Designing an antibody Fv against a Ruminococcus Smr/MutS family protein

The starting design is a 220-residue antibody Fv that sits against a helix and the following loop of its target, a Ruminococcus Smr/MutS family protein, possibly a single domain of it.

Target sequence: MSSGIIEIDLKGMRTEEAKEAIDQQLSRMSGSDYRLRVFHGLDKGINIRDMIYDEYTYGQHPRIIRVEHGWNGGITELVLKDY

Starting design: VH: DVQLQESGPSLVKPSQTLSLTCSVTGDSVSKRAWSWIRKFPGNRLEYMGFVNYDGGTFYNPSLKSRISITRDTSKNQYYLDLNSVTTEDTATYYCANSPKGYWGQGTLVTVSA VL: DIVLTQSPATLSVTPGNSVSLSCRASQSVDFLLHWYQQKSHESPRLLIKYASTRLSGIPSRFSGSGSGTDFTLSINSVETEDFGMYFCQQLESPLHTFGGGTKLEIK

Predicted structure:
């Protein structure tokens, strides 16, 4: 069964490229998709994590209601809907 | 290099609308959220609100009945309108992107009869 | 609103000595806290983002620590250029509230 979770691997990307990739992915997500899980990695990927908090935290993006930690520090979750 | 520049009147009379413009260079008003922040005499900073990348807004509840933040993506500008000002609104007004730490130079607006 | 309480309100220090500035939040803000410096007649300058990340160009004598509700900005060997106001700002909620500031002044 589809979980409504879309995963995207951005490890190794520059932060501007990662932002563009996230925005493009969000534009393709349907109303049944409720979470975008971003794999960014730990070391250099912390720059991508910080960019996600810069751009997508509460109310800054119309589709995102909050940003959450993933199951480890190399993963960050963008929540579109609560169920 | 991202630069933010406030412009508008430095003196506004009570009960009027304070209107300011932020001109953005080196980044795009349409790509992210942009905010207004003010600093009162006595060094108190107040977050006023933002306009997000699709034109939606968030306003400080203490200002919600008086504040409007709008934008013009073709001019790469965004705006503050604060209605029904009093002397308590005298402050230095900054346009900003606070998560990234981008700030304009600030403009002092004095509200005086 | 999330209230940030900064202490002390004023800190007098002789150049060369080290100081710590405190910011306490009324509820957890996770790691979502920024530290700013503001000198007279200047715009705020972001020093530390997200509790501990020093921005490029910020001297290494500045460091940040903490999470949750208790945060510290440390300045090792204060220089004369460091005097001014210091503010914390939380970004956990859409209303990005600021602390009341600490004035760092020459002793």
């Amino acid at each position: 069964m589809s979980s409504g979770i879309i995963e995207i691997d951005l490890k190794g990307m520059r932060t501007e490229e990662a932002k563009e990739a996230i925005d493009q992915q969000l534009s393709r997500m349907s109303g049944s998709d409720y979470r975008l899980r971003v794999f960014h990695g730990l070391d250099k990927g912390i720059n991508i994590r910080d960019m996600i908090y810069d751009e997508y935290t509460y109310g800054q993006h119309p589709r995102i209601i909050r940003v959450e930690h993933g199951w480890n520090g190399g993963i960050t979750e963008l929540v579109l809907k609560d169920y | 290099d991202v630069q933010l520049q406030e412009s508008g009147p430095s003196l506004v009379k009570p009960s009027q609308t304070l209107s300011l413009t932020c001109s953005v260079t080196g980044d795009s008003v349409s790509k992210r959220a942009w905010s207004w922040i003010r600093k009162f005499p006595g060094n108190r900073l107040e977050y006023m609100g933002f306009v997000n990348y699709d034109g939606g807004t968030f306003y400080n509840p203490s200002l919600k009945s008086r504040i409007s933040i709008t934008r013009d993506t073709s001019k790469n500008q965004y705006y503050l309108d604060l209605n029904s000002v009093t002397t308590e609104d005298t402050a230095t007004y900054y346009c900003a992107n606070s998560p990234k730490g981008y700030w304009g130079q600030g403009t002092l607006v004095t509200v005086s009869a | 609103d999330i209230v940030l309480t900064q202490s002390p309100a004023t800190l007098s220090v002789t150049p060369g000595n080290s100081v710590s500035l405190s910011c306490r939040a009324s509820q957890s803000v996770d790691f979502l806290l920024h530290w700013y410096q503001q000198k007279s007649h200047e715009s705020p300058r972001l020093l530390i983002k997200y509790a501990s990340t020093r921005l490029s160009g910020i001297p290494s004598r500045f460091s940040g620590s903490g999470s949750g509700t208790d945060f510290t900005l440390s300045i090792n060997s204060v220089e004369t250029e460091d005097f001014g106001m210091y503010f914390c700002q939380q970004l956990e909620s859409p209303l990005h509230t600021f602390g009341g500031g600490t004035k760092l002044e020459i002793k």

Numbering is sequential along each chain. H: and L: mark the binder's heavy and light chains, and unprefixed residues belong to the target. Every structure and binding effect here is a computed estimate, presumably reasonable but never measured.

The light chain meets the helix, where L:F31, L:L32 and L:Y50 surround Y53 and L:K49 pairs with D54. Nearby, L:D30 hydrogen-bonds to H69 on a strand. The heavy chain places H:R32 and H:K100 by the acidic end of the helix, while its CDR-H2 lies along the loop from G59 to P62. Each trial mutates the baseline, the best design so far.

Trial 1. What follows from F to M at position H:50, Y to S at H:53, D to E at H:54 and Y to G at L:50? Prediction: a large loss, with no reliable placement on the target. The old heavy-chain residues cover the loop, while L:Y50 in CDR-L2 rests on D50 and Y53 and hydrogen-bonds to D54. Removing three aromatic rings plausibly strips away too much contact surface.

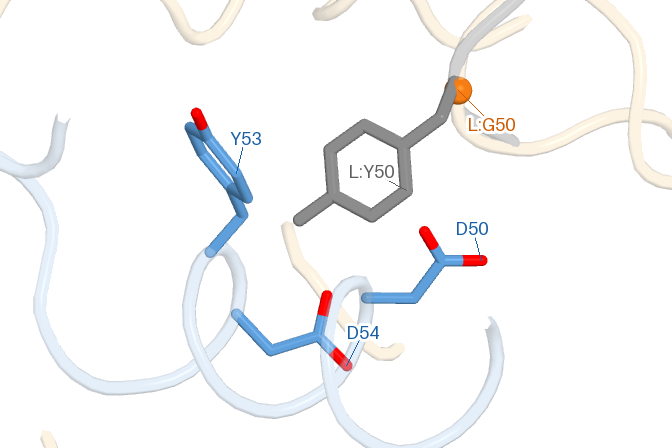
Y to G at L:50 near D50, Y53 and D54, with the variant laid onto the earlier pose, the old side chain gray, the new orange and the target's residues blue. Here and below, any dashes link polar atoms that lie close in one sampled model; the description keeps to bonds found in a majority of the models.

Trial 2. How does the design fare with Y to F at position H:53, P to Q at H:99 and L to V at L:32? Prediction: it is inferior by the score. H:F53 still lies on H61 and P62 but lacks the hydroxyl to bond with H61. In CDR-H3, position H:99 trades D54 for Y58, while L:V32 keeps touching Y53. No single mutation can be blamed.

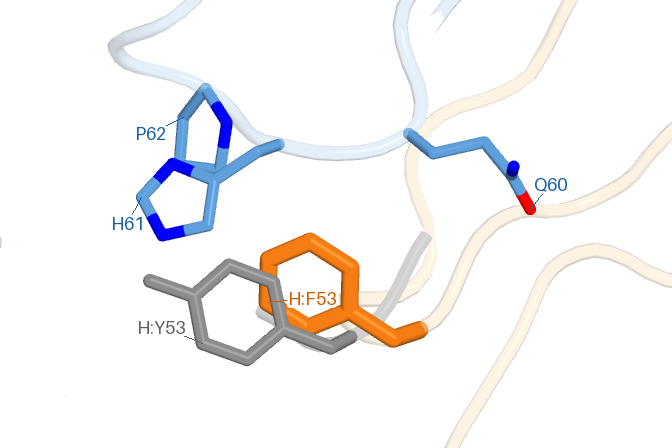
Y to F at H:53, beside Q60, H61 and P62.

Trial 3. What about N to D at position H:52, D to Y at L:30 and P to L at L:94? Prediction: the set is expected to hurt. Aspartate lacks the amide donor of H:N52, whose hydrogen bond to the G59 backbone disappears. L:Y30 touches H69 without the former hydrogen bond, and L:L94 in CDR-L3 stays on Y58. H:Y53 gains a backbone bond with G59 but loses its bond to H61.

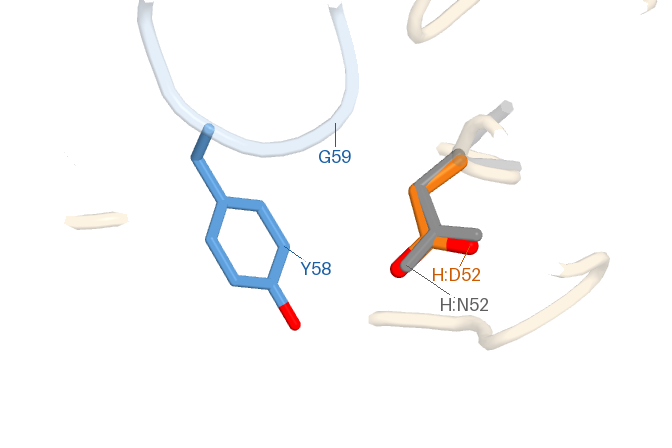
N to D at H:52 near Y58 and G59, with the old binder laid onto the new pose.

Trial 4. What comes of Y to W at position H:53, K to Y at L:49 and P to A at L:94? Prediction: binding is expected to diminish sharply, and no dependable complex emerges. Tyrosine cannot reproduce the salt bridge from the framework residue L:K49 to D54. Tryptophan may also crowd H61 and P62, and alanine offers Y58 less surface.

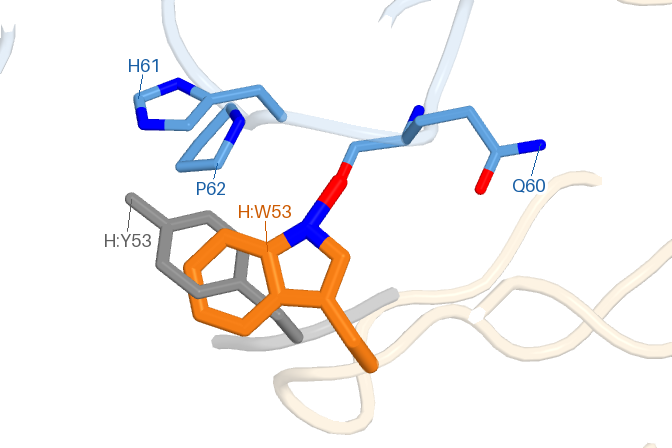
Y to W at H:53, with Q60, H61 and P62.

Trial 5. Where do Y to F at position H:53, L to F at L:32 and S to D at L:93 lead? Prediction: to a far inferior score and an uncertain binding position. L:L32 in CDR-L1 fits against Y53, where a rigid ring may be too bulky. L:S93 only grazes Y58, so its contacts explain little. The H:53 mutation keeps a defined pose in trial 2, which casts suspicion on the light chain.

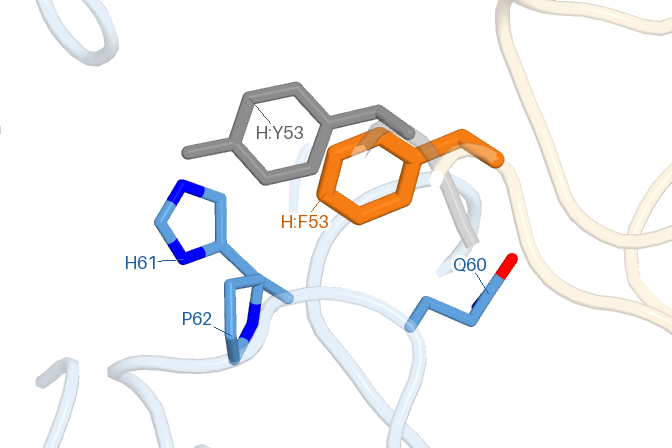
Y to F at H:53, next to Q60, H61 and P62.

Trial 6. What happens with R to K at position H:32, W to Y at H:34, N to K at H:52 and D to N at H:54? Prediction: a loss. H:K32 in CDR-H1 preserves the salt bridge to E55 but not the packing. H:K52 touches G59 without bonding to it, and H:N54 leaves P62. Position H:34 has no consistent target contact either way. Elsewhere, H:K100 loses its bridge to D54.

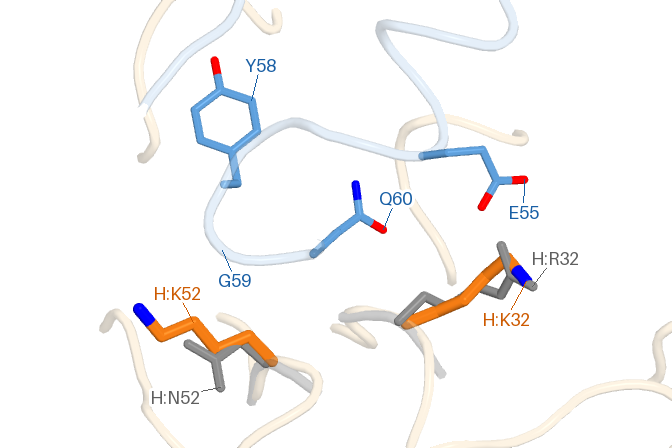
R to K at H:32 and N to K at H:52 near E55, Y58, G59 and Q60, with the old binder laid onto the new pose.

Trial 7. How about F to Y at position H:50, L to A at L:32, Y to R at L:50 and E to R at L:92? Prediction: these are expected to hurt badly. L:R50 forms salt bridges with D50 and D54, but L:A32 no longer reaches Y53 and H:Y50 only brushes the loop. L:R92 pairs with E68 while approaching the similarly charged R66. New salt bridges apparently do not offset the lost fit.

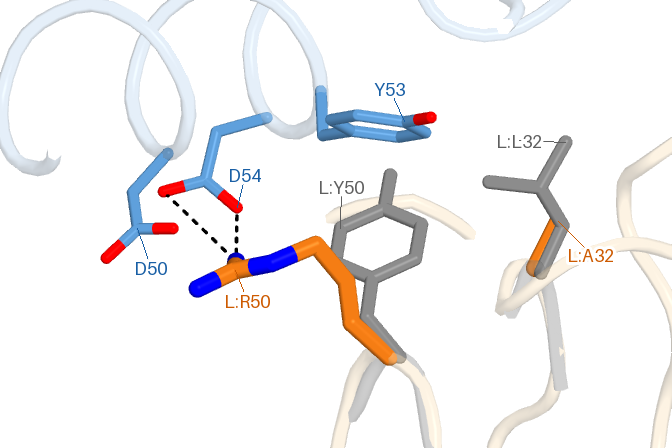
Y to R at L:50 and L to A at L:32 near D50, Y53 and D54, with the old binder laid onto the new pose.

Trial 8. What results from K to R at position H:31, Y to F at H:53, L to D at L:32 and Y to V at L:50? Prediction: a steep loss, leaving no trustworthy pose. H:K31 bonds to K19 through its backbone, which arginine could also do. Likelier causes lie at the helix, where aspartate replaces a nonpolar partner of Y53 and valine cannot supply the hydrogen bonds of L:Y50 to D54.

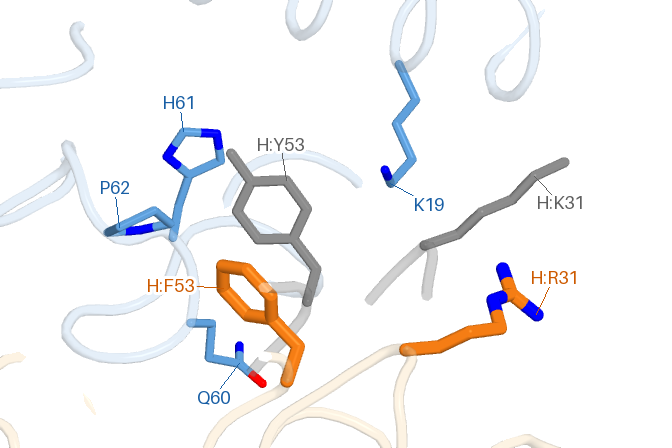
Y to F at H:53 and K to R at H:31, with K19, Q60, H61 and P62.

Trial 9. What is the effect of P to I at position H:99, L to K at L:32, S to H at L:93 and P to M at L:94? Prediction: the combination is predicted to diminish binding. H:I99 touches Y58 instead of D54, and L:K32 still lies against Y53. Neither new CDR-L3 residue holds on to the target, and H:N52 loses its bond to G59.

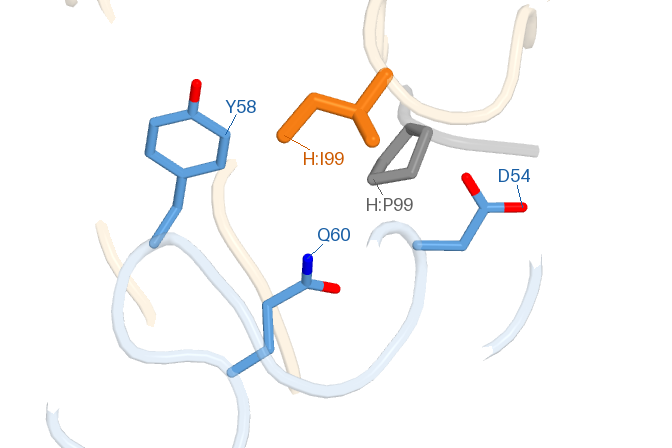
P to I at H:99, near D54, Y58 and Q60.

Trial 10. How do D to N at position H:54, D to Y at L:30 and L to A at L:32 compare? Prediction: the variant scores as inferior. H:N54 again leaves P62, and L:A32 again falls short of Y53. L:Y30 keeps contact with H69 but not the hydrogen bond. A new bond from H:Y53 to the P62 backbone seems too little compensation.

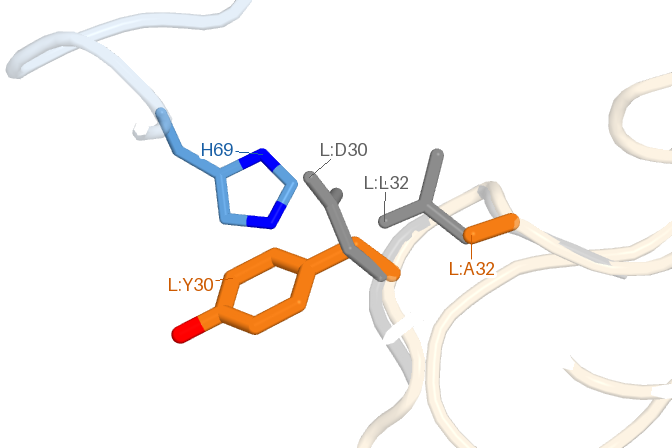
D to Y at L:30 and L to A at L:32, shown with H69 and the old binder laid onto the new pose.

Trial 11. What follows from N to T at position H:52, Y to F at H:53 and D to F at L:30? Prediction: a gain, and this becomes the baseline. H:T52 rests on G59, while H:F53 spreads from G59 to P62 and bonds with G59 backbone to backbone. L:F30 lies against H69, and H:N97 gains a hydrogen bond to Q60. Broader loop coverage may outweigh the lost polar contacts. Since H:F53 also appears in losing trials, its companions probably matter.

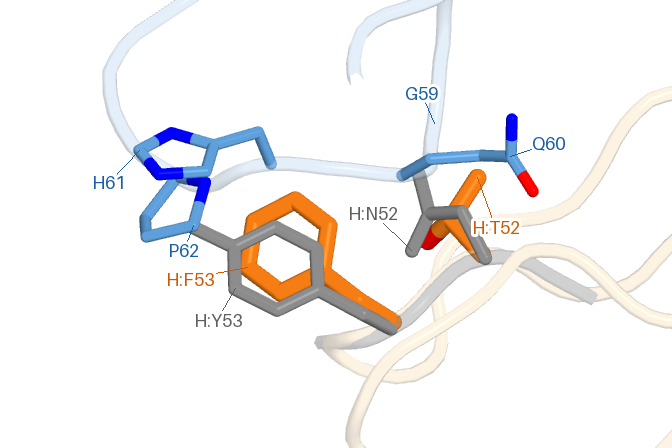
Y to F at H:53 and N to T at H:52 along G59, Q60, H61 and P62, with the old binder laid onto the new pose.

Trial 12. What about F to V at position H:53, P to I at H:99, F to I at L:30 and Y to R at L:50? Prediction: the result is far inferior by the score. H:V53 and L:I30 keep their predecessors' partners, and H:I99 adds Y58. L:R50 bridges to D50 and D54 but gives up Y53, and H:N97 loses Q60. As in trial 7, charge seems a poor substitute for the tyrosine at L:50.

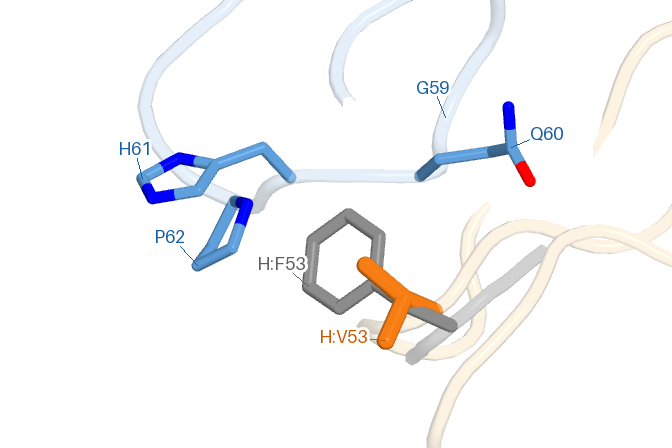
F to V at H:53, against G59, Q60, H61 and P62.

Trial 13. What comes of F to G at position L:30, L to I at L:32 and K to E at L:49? Prediction: a major loss, with no settled position on the target. Glycine removes the ring covering H69, and isoleucine reshapes the contact with Y53. Glutamate replaces the positive partner of D54 with a negative charge, which probably repels the acidic helix.

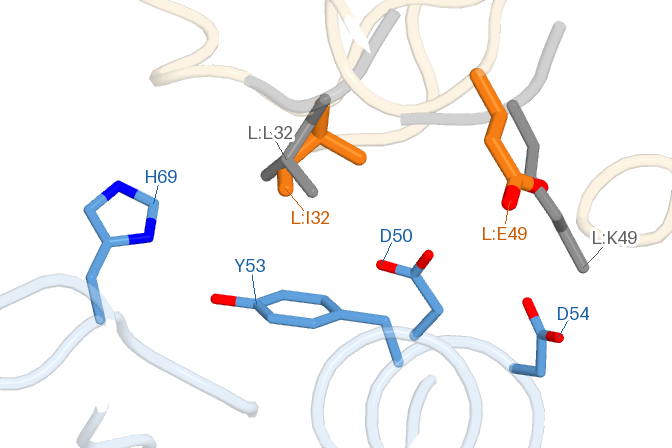
K to E at L:49 and L to I at L:32, with D50, Y53, D54 and H69.

Trial 14. How does the design respond to P to F at position H:99, K to D at H:100 and T to L at L:53? Prediction: the mutations are expected to hurt. H:F99 meets T57 and Y58 instead of D54. H:D100 forfeits the salt bridge to E55 and brings negative charge close to D54. Leucine cannot keep the hydrogen bond from L:T53 in CDR-L2 to D50. Both latter changes look ill suited to an acidic surface.

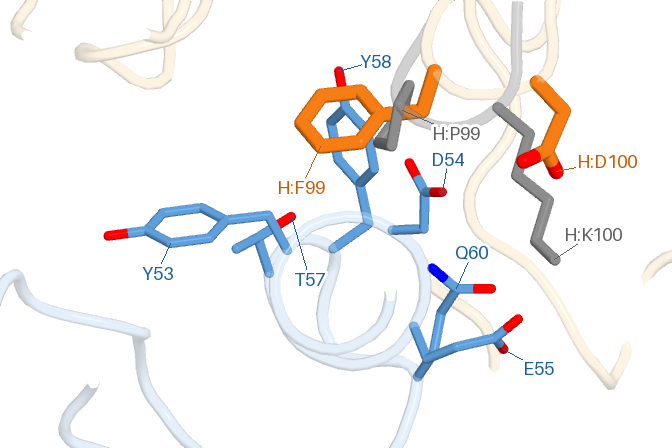
P to F at H:99 and K to D at H:100, among Y53, D54, E55, T57, Y58 and Q60.

Trial 15. What happens with S to T at position H:30, F to L at H:50, P to Q at H:99 and L to V at L:32? Prediction: the set is predicted to boost binding, and it is carried forward. H:Q99 stays on D54 and adds a hydrogen bond to T57, which proline cannot make. L:V32 holds Y53, while L:F31 and L:E92 gain contact with H69. H:L50 only skims Y58, and H:30 remains off the interface. The H:99 and L:32 mutations also occur in losing trial 2, so context appears important.

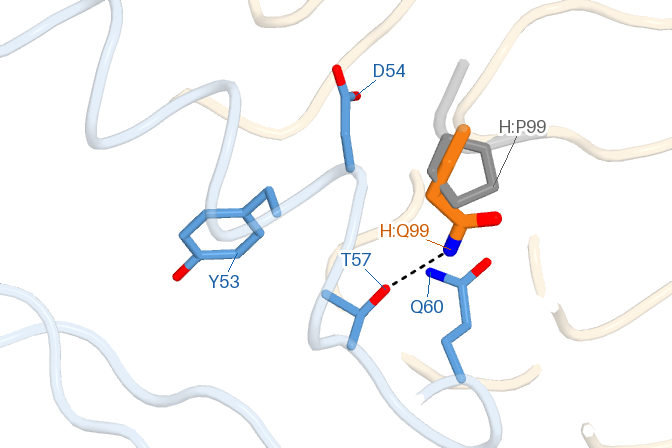
P to Q at H:99, with Y53, D54, T57 and Q60.

Trial 16. Where do K to I at position H:100, P to L at L:94 and H to Y at L:96 lead? Prediction: to a design superior by the score, which becomes the baseline. L:L94 reaches Y58, which the proline has stopped touching, and H:Q99 adds a hydrogen bond to the Y53 backbone. Neither H:I100 nor L:Y96 steadily touches the target, so the salt bridge from H:100 to E55 appears dispensable here.

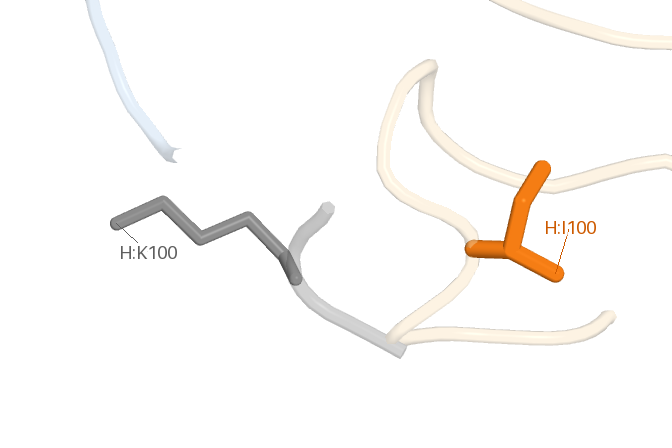
K to I at H:100, with the old binder laid onto the new pose and no target residue close enough to draw.

Trial 17. What results from F to L at position L:31, E to L at L:92 and L to M at L:94? Prediction: a large loss. L:F31 spans R49, Y53 and H69, whereas leucine reaches only R49. L:L92 loses both the hydrogen bond and the packing with H69. L:M94 still touches Y58, so the weakened hold on Y53 and H69 is the likelier cause.

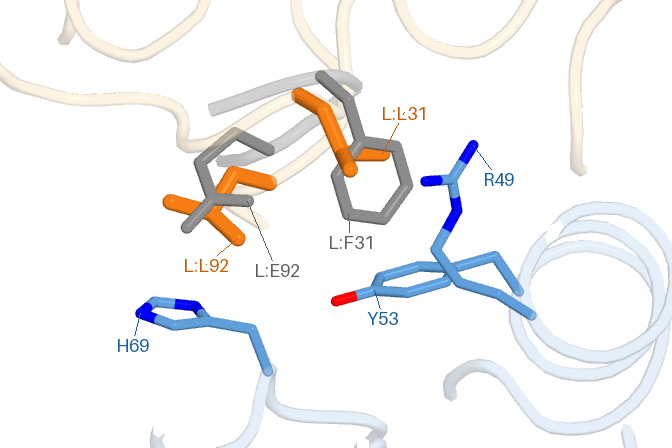
F to L at L:31 and E to L at L:92, beside R49, Y53 and H69.

The best design is that of trial 16, which also carries the mutations of trials 11 and 15. It is far superior to the start by the score, and its interface is modelled with confidence.

Final design: VH: DVQLQESGPSLVKPSQTLSLTCSVTGDSVTKRAWSWIRKFPGNRLEYMGLVTFDGGTFYNPSLKSRISITRDTSKNQYYLDLNSVTTEDTATYYCANSQIGYWGQGTLVTVSA VL: DIVLTQSPATLSVTPGNSVSLSCRASQSVFFVLHWYQQKSHESPRLLIKYASTRLSGIPSRFSGSGSGTDFTLSINSVETEDFGMYFCQQLESLLYTFGGGTKLEIK

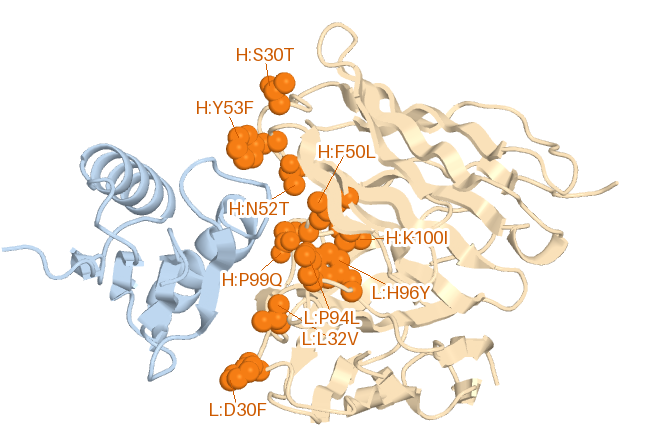
The whole final complex, with the target pale blue, the binder pale orange and side chains that differ from the start as orange spheres.

What does this target want? Mutations always come in groups, so the roles of single positions are inferences. On the helix, the predictions favor tyrosine at L:50, combining a ring against Y53 with hydrogen bonds to D54. Around it they favor positive charge at L:49 and H:32 for D54 and E55, a hydroxyl at L:53 for D50, and a modest nonpolar side chain at L:32. Phenylalanines at L:30 and L:31, with glutamate at L:92, suit the patch around H69.

Along the loop, the predictions favor threonine at H:52 together with phenylalanine at H:53, covering Y58 to P62. Glutamine at H:99 supplies hydrogen bonds to T57 and the Y53 backbone, and leucine at L:94 gives Y58 a nonpolar partner.

They disfavor replacing L:Y50 or L:K49, since every such trial brings a large predicted loss. They also argue against negative charge near D54, shrinking L:32 to alanine or enlarging it to phenylalanine, and trading aromatic contact for extra salt bridges.